# A helical minibinder against a small terminase subunit, residue by residue

## The exposed ring and its surroundings

The most distinctive feature of this site is a phenylalanine that stands out from the target's helical surface and offers a broad aromatic face. The target is a phage terminase small subunit of the P27 family, from Bacteroides. The binder is a minibinder of 71 residues, and its first helix does most of the touching, with help from its third. Every structure and every binding effect here is computed; plausible as they look, none has been measured.

Target sequence: MESYKNIEQRLRKAMKEQGTYSKAMDFPISLAAGSYMAYLKARDVVQDMDICTTRVSREGNEYKVVNPEYEVMIDMAEQTRKALRELRLTRATIEAGSDDDEVDILVKLVDDAGKKRPDKA

Starting binder sequence: GPEERYRRSKERARGIIKFLFDKIIERIREFAAPYAEQLDALERRYREKDAARDYIGAKQALDGMIALALQ

Here is the predicted structure of the unmutated complex.
């Protein structure tokens, strides 16, 4: 998994390429990097898991809920997407300004968050 | 059974969130050095709430630390 500081450097580089970086953004960049690391960690945990698991009520009835780890992955993806918007690093902005590997990773993160949310499973 | 599996899943999910919060707290101290006493109090409160499994309280303490770092 990519290190915290490497992710920060990649986000900072993307913002510099857009002309949107300032030193005041260094802490918001760190928050975004943290959310992305948590997303990556959760993604690795859930890669072999089903979206849902079975619980049993006090009355003994089985019912399905989303796996807690999967919920964390979805939450961290959403948190990261919001943080990228605060950094002005949206998918449309990123694609317009760069063609390098950092942009591909960020675009994939945004796309993955939209596709991996458990809808009507 | 299913409830034991679910309990283990909840603990693993908590571990992921704790990993994130611990990393963020390390970075907060680098950005909010002028507020060290307030950070110490909020981190202590965070640790107390986390130990008690009061996740709402832990998140509130972390949000306080984040607010200091954004000043």
């Amino acid at each position: 998994m990519e290190s915290y500081k490497n992710i920060e450097q990649r986000l900072r580089k993307a913002m510099k390429e857009q002309g949107t970086y300032s030193k005041a953004m260094d802490f918001p960049i760190s928050l975004a990097a943290g959310s992305y690391m948590a997303y990556l960690k959760a993604r690795d945990v859930v890669q072999d898991m089903d979206i849902c698991t079975t619980r049993v009520s006090r009355e003994g009835n089985e019912y399905k809920v989303v796996n807690p780890e999967y919920e964390v992955m979805i939450d961290m993806a959403e948190q990261t997407r919001k943080a990228l918007r605060e950094l002005r690093l949206t998918r449309a902005t990123i694609e317009a300004g760069s063609d390098d590997d950092e942009v591909d990773i960020l675009v994939k993160l945004v796309d993955d968050a939209g596709k991996k949310r458990p809808d009507k499973a | 059974g299913p409830e034991e599996r679910y309990r283990r899943s909840k603990e693993r999910a908590r571990g992921i969130i704790k990993f994130l919060f611990d990393k963020i707290i390390e970075r907060i101290r680098e950005f909010a050095a002028p507020y060290a006493e307030q950070l110490d109090a909020l981190e202590r409160r965070y640790r107390e709430k986390d130990a008690a499994r009061d996740y709402i309280g832990a998140k509130q303490a972390l949000d306080g630390m984040i607010a200091l770092a954004l000043q």

The exposed ring is target Phe27. In the starting model, binder residues Ile28 and Phe31, near the end of helix 1, and Ile66, Ala69 and Leu70 on helix 3 gather around it. Further back along helix 1, binder Leu20 lies against target Gly34, Ala38 and Met76, and binder Ile16 meets Ala42, Val45 and Val72. Near the start of the helix the surface turns polar: binder Arg12 pairs with target Glu69, and binder Glu3 pairs with target Arg55.

Each mutant is built on the best design so far, called the reference.

## The mid-helix pocket and the polar rim

Once Ile16→Phe is introduced, the binder becomes a far weaker binder by prediction. In the reference, Ile16 is a compact greasy side chain set among target Ala42, Val45 and Val72. The mutant gives no placement reliable enough to read new contacts from. A likely reason is size: the phenylalanine ring is bulkier than isoleucine and may not fit this pocket. The reference is unchanged.

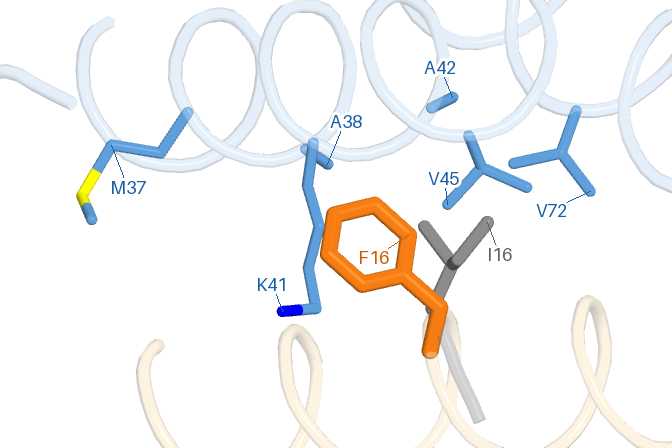
Ile16→Phe laid onto the earlier design's pose, with the old side chain in gray, the new one in orange and target residues including Ala42, Val45 and Val72 in blue. These views use one predicted model apiece and draw its polar contacts as dashes; the description keeps to bonds found in a majority of the models.

With Ser9→Arg/Ile25→Leu/Lys59→Arg, the predicted affinity of the binder for the target rises. Ser9 touches target Pro68 and hydrogen-bonds to Glu69. Arg9 keeps contact with both residues, reaches Thr53 and Asn67 as well, and hydrogen-bonds to Asn67. Position 25 has no steady target contact before or after, and Arg59 on helix 3 only grazes target Gln79. The longer, charged side chain at position 9 probably suits this polar rim, but the three mutations come together and the gain cannot be assigned to one. All three are carried forward in the new reference.

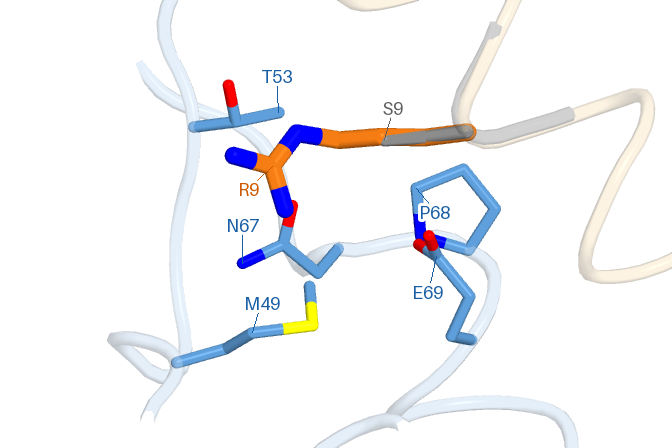
Ser9→Arg beside target Thr53, Asn67, Pro68 and Glu69.

## From Phe27 back to Arg55

Carrying Phe31→Val, the binder is probably a much weaker binder than the reference. Phe31 rests on target Asp26 and Phe27; Val31 still reaches Phe27 but leaves Asp26. Valine is smaller and has no aromatic ring, so it probably covers the exposed phenylalanine less well. The reference stays in place.

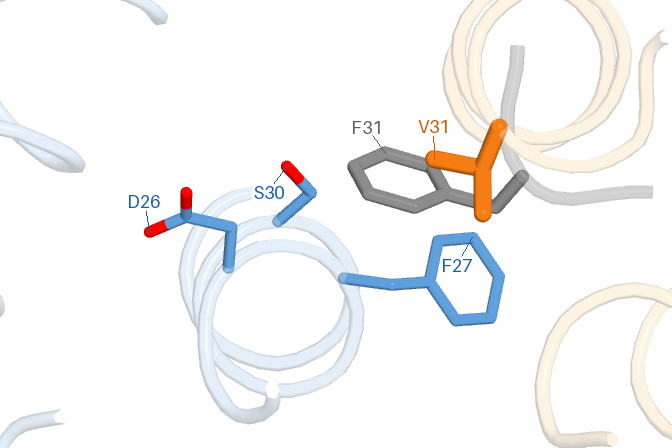
Phe31→Val beside target Asp26, Phe27 and Ser30.

LOG variant=Glu3→Asn/Leu20→Lys/Phe31→Glu outcome: binder likely far looser than the reference. Glu3 makes a salt bridge with target Arg55 and a hydrogen bond to the backbone of Val56; Leu20 sits on Gly34, Ala38 and Met76; Phe31 covers Asp26 and Phe27. None of the replacements can be placed with confidence. The mutant removes a negative charge facing an arginine and puts charges where two greasy side chains were, which plausibly hurts, though the shares cannot be separated. The reference does not change.

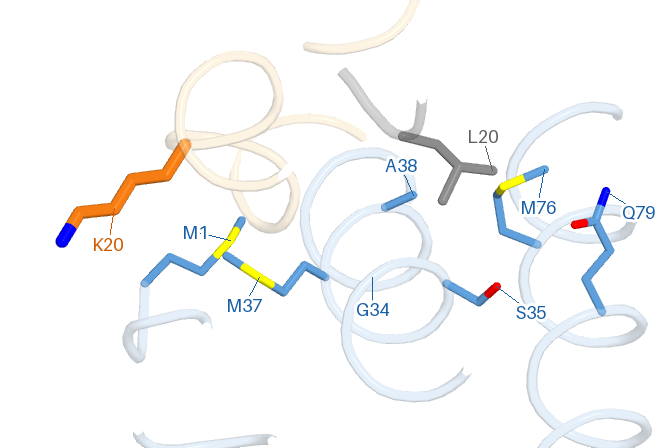
Leu20→Lys laid onto the earlier design's pose, near target Gly34, Ala38 and Met76.

## The rim around Pro68 and Glu69

Once Arg9→Leu/Ala13→Arg/Glu26→Ile is introduced, the binder becomes neither a tighter nor a weaker binder, as far as the prediction can tell. Leu9 keeps only Glu69 of the contacts Arg9 had. Arg13 touches target Pro68 and Val72, where Ala13 touched Pro68 and Glu69. Ile26 loses the contact Glu26 had with target Tyr4. Elsewhere, the salt bridge from binder Glu3 to target Arg55 disappears, while binder Ile16 gains Ala38 and Phe31 gains Ala24. Losses and gains may roughly cancel, but the contacts do not show which matter. The reference is kept.

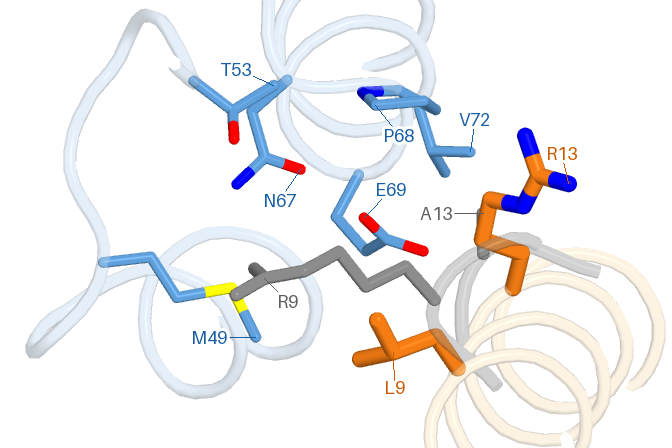
Arg9→Leu and Ala13→Arg beside target Thr53, Asn67, Pro68, Glu69 and Val72.

With Arg12→Gln/Phe19→Ser/Ile24→Gln, the predicted affinity of the binder for the target falls steeply. Gln12 still touches target Val45 and Glu69 and hydrogen-bonds to Glu69, but the salt bridge is gone. Phe19 lies on Met37, Ala38 and Lys41, whereas Ser19 has only a faint contact with Lys41. Gln24 is left with a marginal touch on Leu31, where Ile24 sat firmly. Losing one charge pair and two greasy contacts is a reasonable explanation, without saying which loss costs most. The mutant is set aside.

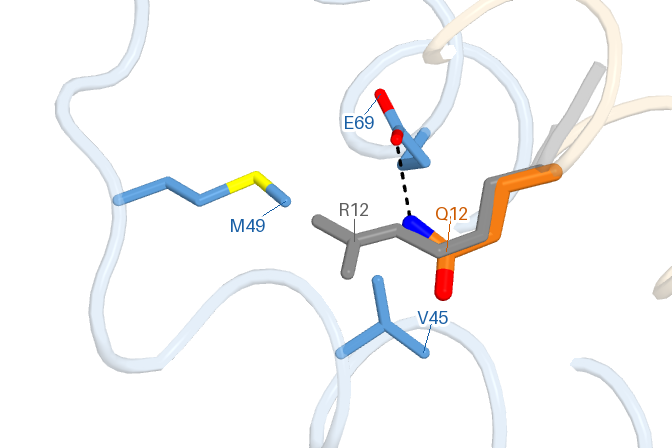
Arg12→Gln beside target Val45, Met49 and Glu69.

## The rim and the far end together

Carrying Arg9→Phe/Arg27→Glu/Ile66→Leu, the binder is probably a far weaker binder than the reference. Arg9 works along target Thr53, Asn67, Pro68 and Glu69. Arg27 touches Tyr4, Phe27 and Ser30 and makes a salt bridge with target Glu8; Ile66, on helix 3, covers Phe27 and Leu31. No trustworthy arrangement emerges for the new side chains. Glu27 would bring a negative charge towards target Glu8, a plausible source of trouble, but the other two mutations may contribute. The reference stands.

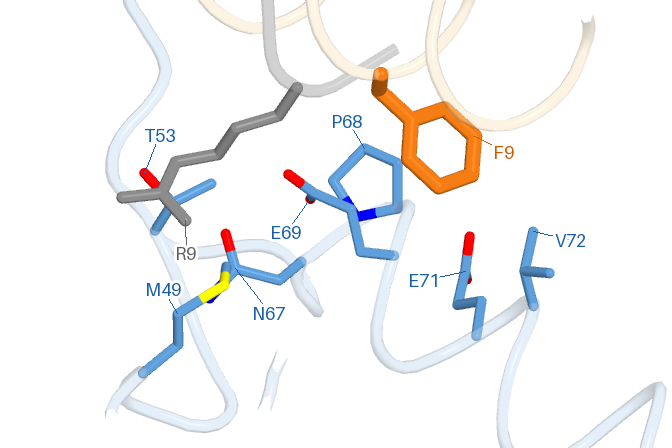
Arg9→Phe laid onto the earlier design's pose, near target Thr53, Asn67, Pro68 and Glu69.

LOG variant=Arg9→His/Ile16→Glu/Phe31→Met outcome: binder likely far looser than the reference. Position 9 gives up the long arginine that spans the rim, position 16 swaps a greasy side chain among target Ala42, Val45 and Val72 for a charged one, and position 31 trades its ring over Phe27 for a flexible chain. The modelled pose is too uncertain to show what replaces the old contacts. Glutamate in a greasy pocket is a likely burden, yet the three effects remain tangled. Nothing is carried forward.

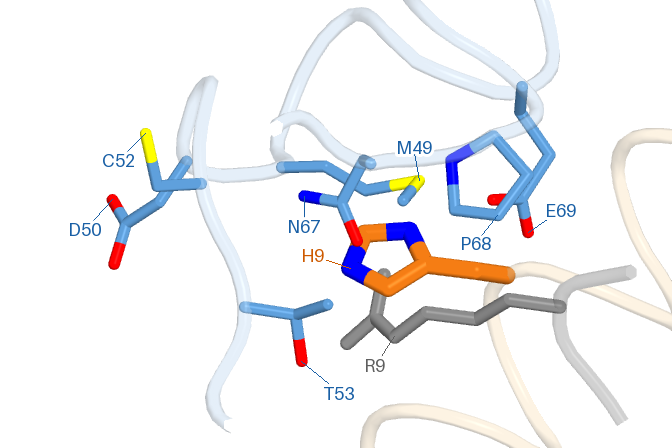
Arg9→His laid onto the earlier design's pose, near target Thr53, Asn67, Pro68 and Glu69.

## The groove at Gly34, Ala38 and Met76

Once Arg12→Ile/Leu20→Gln/Arg59→His is introduced, the binder becomes a far weaker binder by prediction. Ile12 touches target Pro68, Glu69 and Val72 but cannot keep the salt bridge with Glu69. Gln20 holds on to Ala38 and loses Gly34 and Met76. His59 has no steady contact, where Arg59 had only a light one with Gln79. The whole pose moves: binder Arg5 picks up a salt bridge with target Glu71, while Glu3 loses its own with Arg55. The lost charge pair and the polar side chain in the greasy groove probably both count, though the shift blurs the reading. The reference remains.

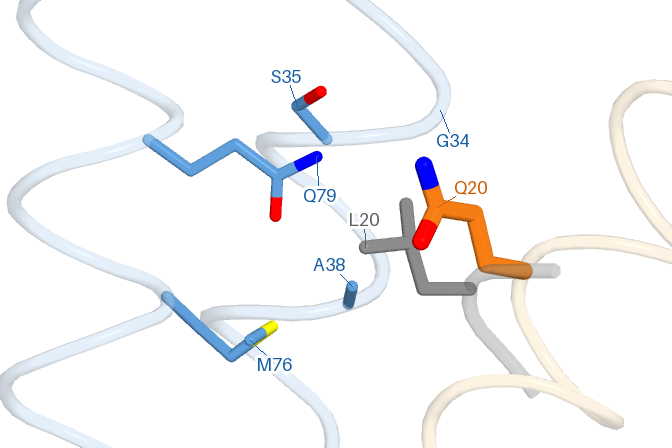
Leu20→Gln beside target Gly34, Ala38 and Met76.

## Around Phe27 and Tyr4

With Phe31→Met, the predicted affinity of the binder for the target falls a long way. This single mutation replaces the ring that lies on target Asp26 and Phe27. Methionine is greasy and fairly long, yet the model finds no dependable pose for it. The likely loss is aromatic character, since hydrophobicity alone does not rescue the position here or in the valine mutant. The reference keeps Phe31.

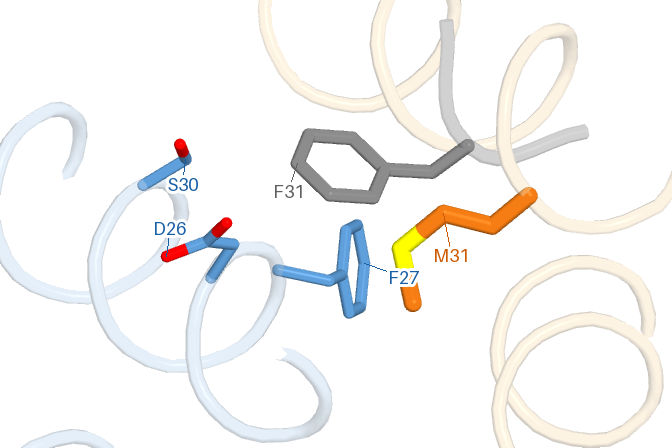
Phe31→Met beside target Asp26, Phe27 and Ser30.

Carrying Glu3→Leu/Arg27→Tyr/Ile28→Thr, the binder is probably a far weaker binder than the reference. Glu3 gives up the charge that pairs with target Arg55, Arg27 gives up the one that pairs with Glu8, and Ile28 is exchanged for a smaller, more polar residue beside Phe27. The contacts of the new side chains cannot be read with any confidence. Losing two charge pairs is a sensible suspect, but the mutant does not isolate it. The reference is unchanged.

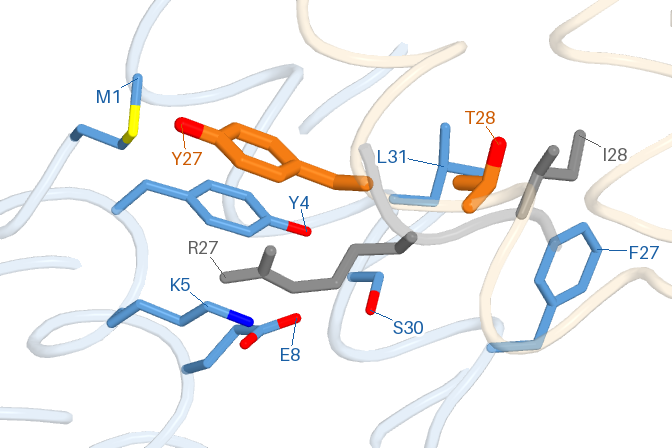
Arg27→Tyr and Ile28→Thr beside target Tyr4, Glu8, Phe27 and Ser30.

LOG variant=Phe19→Trp/Arg27→Lys/Phe31→Pro outcome: binder likely far looser than the reference. Trp19 keeps target Met37 and Lys41 but loses Ala38. Lys27 preserves the salt bridge with Glu8 and the contacts with Phe27 and Ser30, though not the one with Tyr4. Pro31 has no steady contact at all, where Phe31 lay on Asp26 and Phe27. The bare spot at position 31 is the clearest change and probably matters, but the company it keeps prevents a firm verdict. The mutant is dropped.

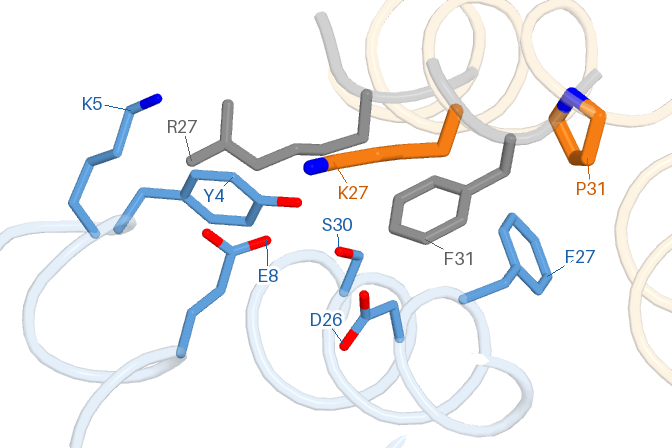
Arg27→Lys and Phe31→Pro beside target Tyr4, Glu8, Asp26, Phe27 and Ser30.

## Back to the groove, and across to helix 3

Once Leu20→Ile is introduced, the binder becomes a weaker binder by prediction, a plain loss rather than a collapse. Ile20 stays on target Gly34 and Ala38 and gains Met37, but gives up Met76. The two side chains are equally greasy and differ only in where they branch, so shape is the probable issue. Leu20 stays in the reference.

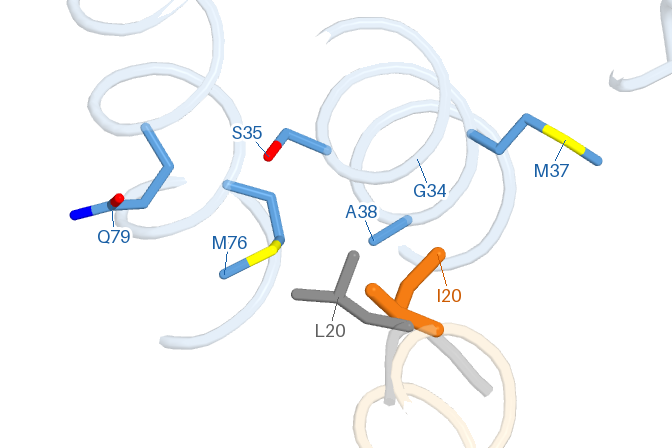
Leu20→Ile beside target Gly34, Met37, Ala38 and Met76.

With Ala69→Leu, the predicted affinity of the binder for the target drops sharply. Position 69 is on helix 3, facing Phe27, and both alanine and leucine touch that ring. The contact therefore survives while the prediction worsens. Leucine is larger, and crowding beside Phe27 is a possible reason, though the contacts do not prove it. Ala69 is retained.

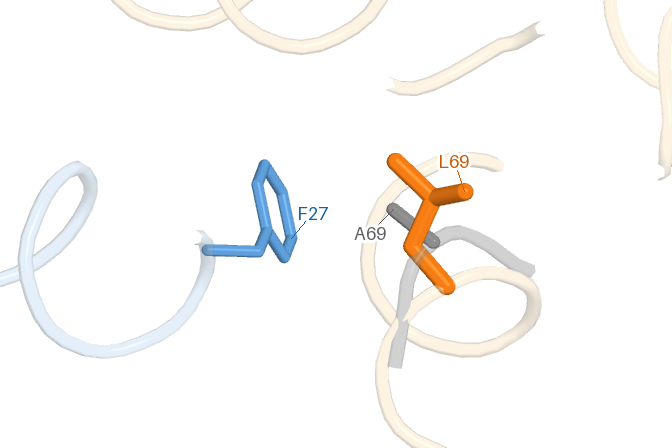
Ala69→Leu beside target Phe27.

Carrying Phe19→Asp/Leu20→Thr/Ala69→Thr, the binder is probably a far weaker binder than the reference. Asp19 barely reaches target Lys41, while Phe19 covered Met37, Ala38 and Lys41. Thr20 keeps Gly34 and Ala38 but not Met76, and Thr69 still touches Phe27. An opposite charge near Lys41 evidently does not make up for the rest of the mutant; the loss of greasy surface at positions 19 and 20 is a likely cause. The reference holds.

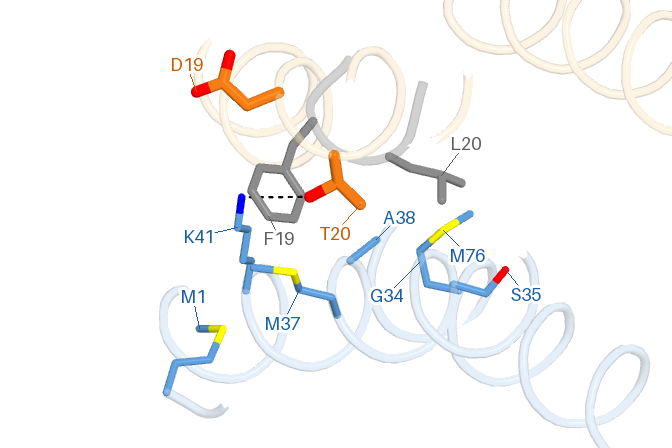
Phe19→Asp and Leu20→Thr beside target Gly34, Met37, Ala38, Lys41 and Met76.

## The Tyr4 side and the cap over Phe27

LOG variant=Glu26→Pro outcome: binder likely tighter than the reference. Glu26 touches target Tyr4, and Pro26 has no steady target contact, so the benefit does not come from a new touch at this position. Elsewhere, binder Arg9 trades its contacts with Asn67 for a salt bridge with target Glu69, Tyr6 gains Thr53 and Ile16 gains Ala38. These shifts accompany the improvement without explaining how a proline in helix 1 brings it about. Pro26 is carried forward in the new reference.

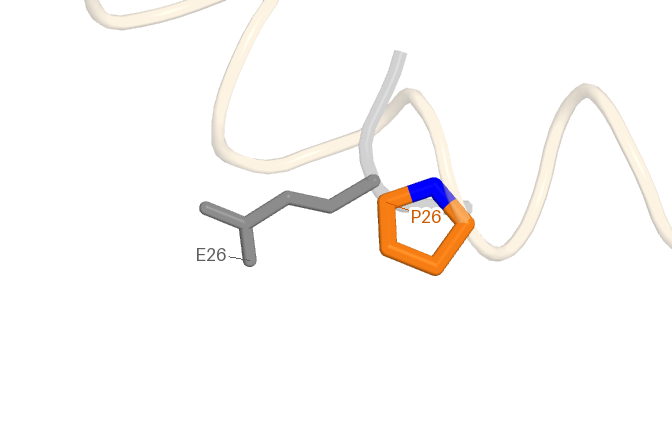
Glu26→Pro, with the old binder laid onto the new pose and no target residue close enough to be drawn.

Once Phe31→His is introduced, the binder becomes neither a tighter nor a weaker binder in the prediction. His31 touches target Ala24, Asp26 and Phe27, exactly the residues Phe31 touches in the reference. Histidine is more polar but also carries an aromatic ring, which probably lets it stand in over Phe27. With no predicted gain, the reference keeps Phe31.

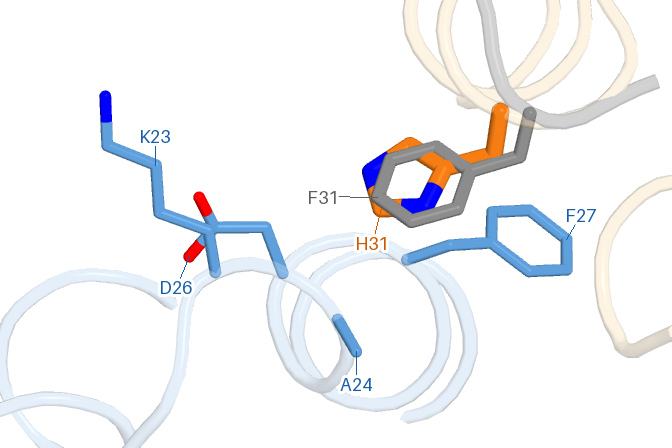
Phe31→His beside target Ala24, Asp26 and Phe27.

## The final complex

The overall best is the starting binder with Ser9→Arg, Ile25→Leu, Lys59→Arg and Glu26→Pro. It is predicted to bind far better than the start, and its modelled interface is confident. Arg9 now pairs with target Glu69 and hydrogen-bonds to Thr53. Arg59 forms a salt bridge with target Asp75 and a hydrogen bond to Gln79, and Arg27 pairs with target Asp26.

Final binder sequence: GPEERYRRRKERARGIIKFLFDKILPRIREFAAPYAEQLDALERRYREKDAARDYIGARQALDGMIALALQ

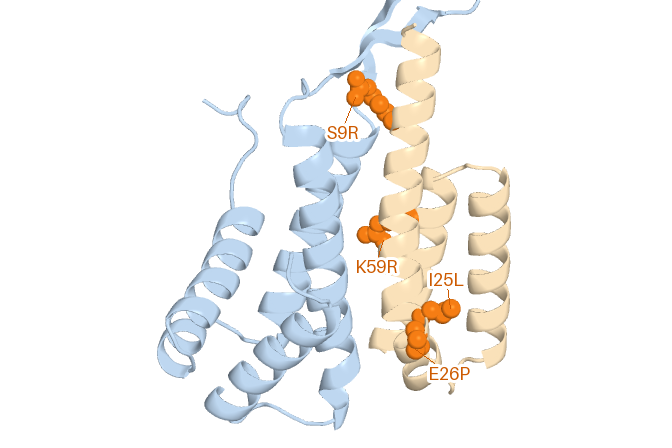
The whole final complex, with the target in pale blue, the binder in pale orange and the side chains that differ from the start as orange spheres.

## What this target wants from a binder

The predictions favor an aromatic cap on target Phe27. At binder position 31, phenylalanine and histidine come out level, while valine and methionine, each tried alone, fall far behind. On helix 3, position 69 favors a small alanine: leucine alone costs a great deal even though it keeps the contact.

The groove beside Gly34, Ala38 and Met76 favors leucine at position 20. Isoleucine alone is plainly worse, and lysine, glutamine and threonine appear only in combinations that fare badly. Position 16 favors a compact aliphatic side chain; phenylalanine alone is a large setback, and glutamate fails in company. Phenylalanine at position 19 looks useful over Met37, Ala38 and Lys41, although its replacements were never tested alone.

At the polar rim, arginine at position 12 fits target Glu69, and the combinations that remove it do poorly. Arginine at position 9 belongs to a favorable trio, but a combination with leucine there holds level, so it looks helpful rather than essential. Glutamate at position 3 and arginine at position 27 have sensible charge partners on the target, with the same caution that their replacements were only tried in groups. Proline at position 26 is favored on its own, for reasons the contacts leave open.

What to avoid, on these predictions, is a non-aromatic residue over Phe27, extra bulk at positions 16 and 69, and polar or charged side chains in the greasy groove.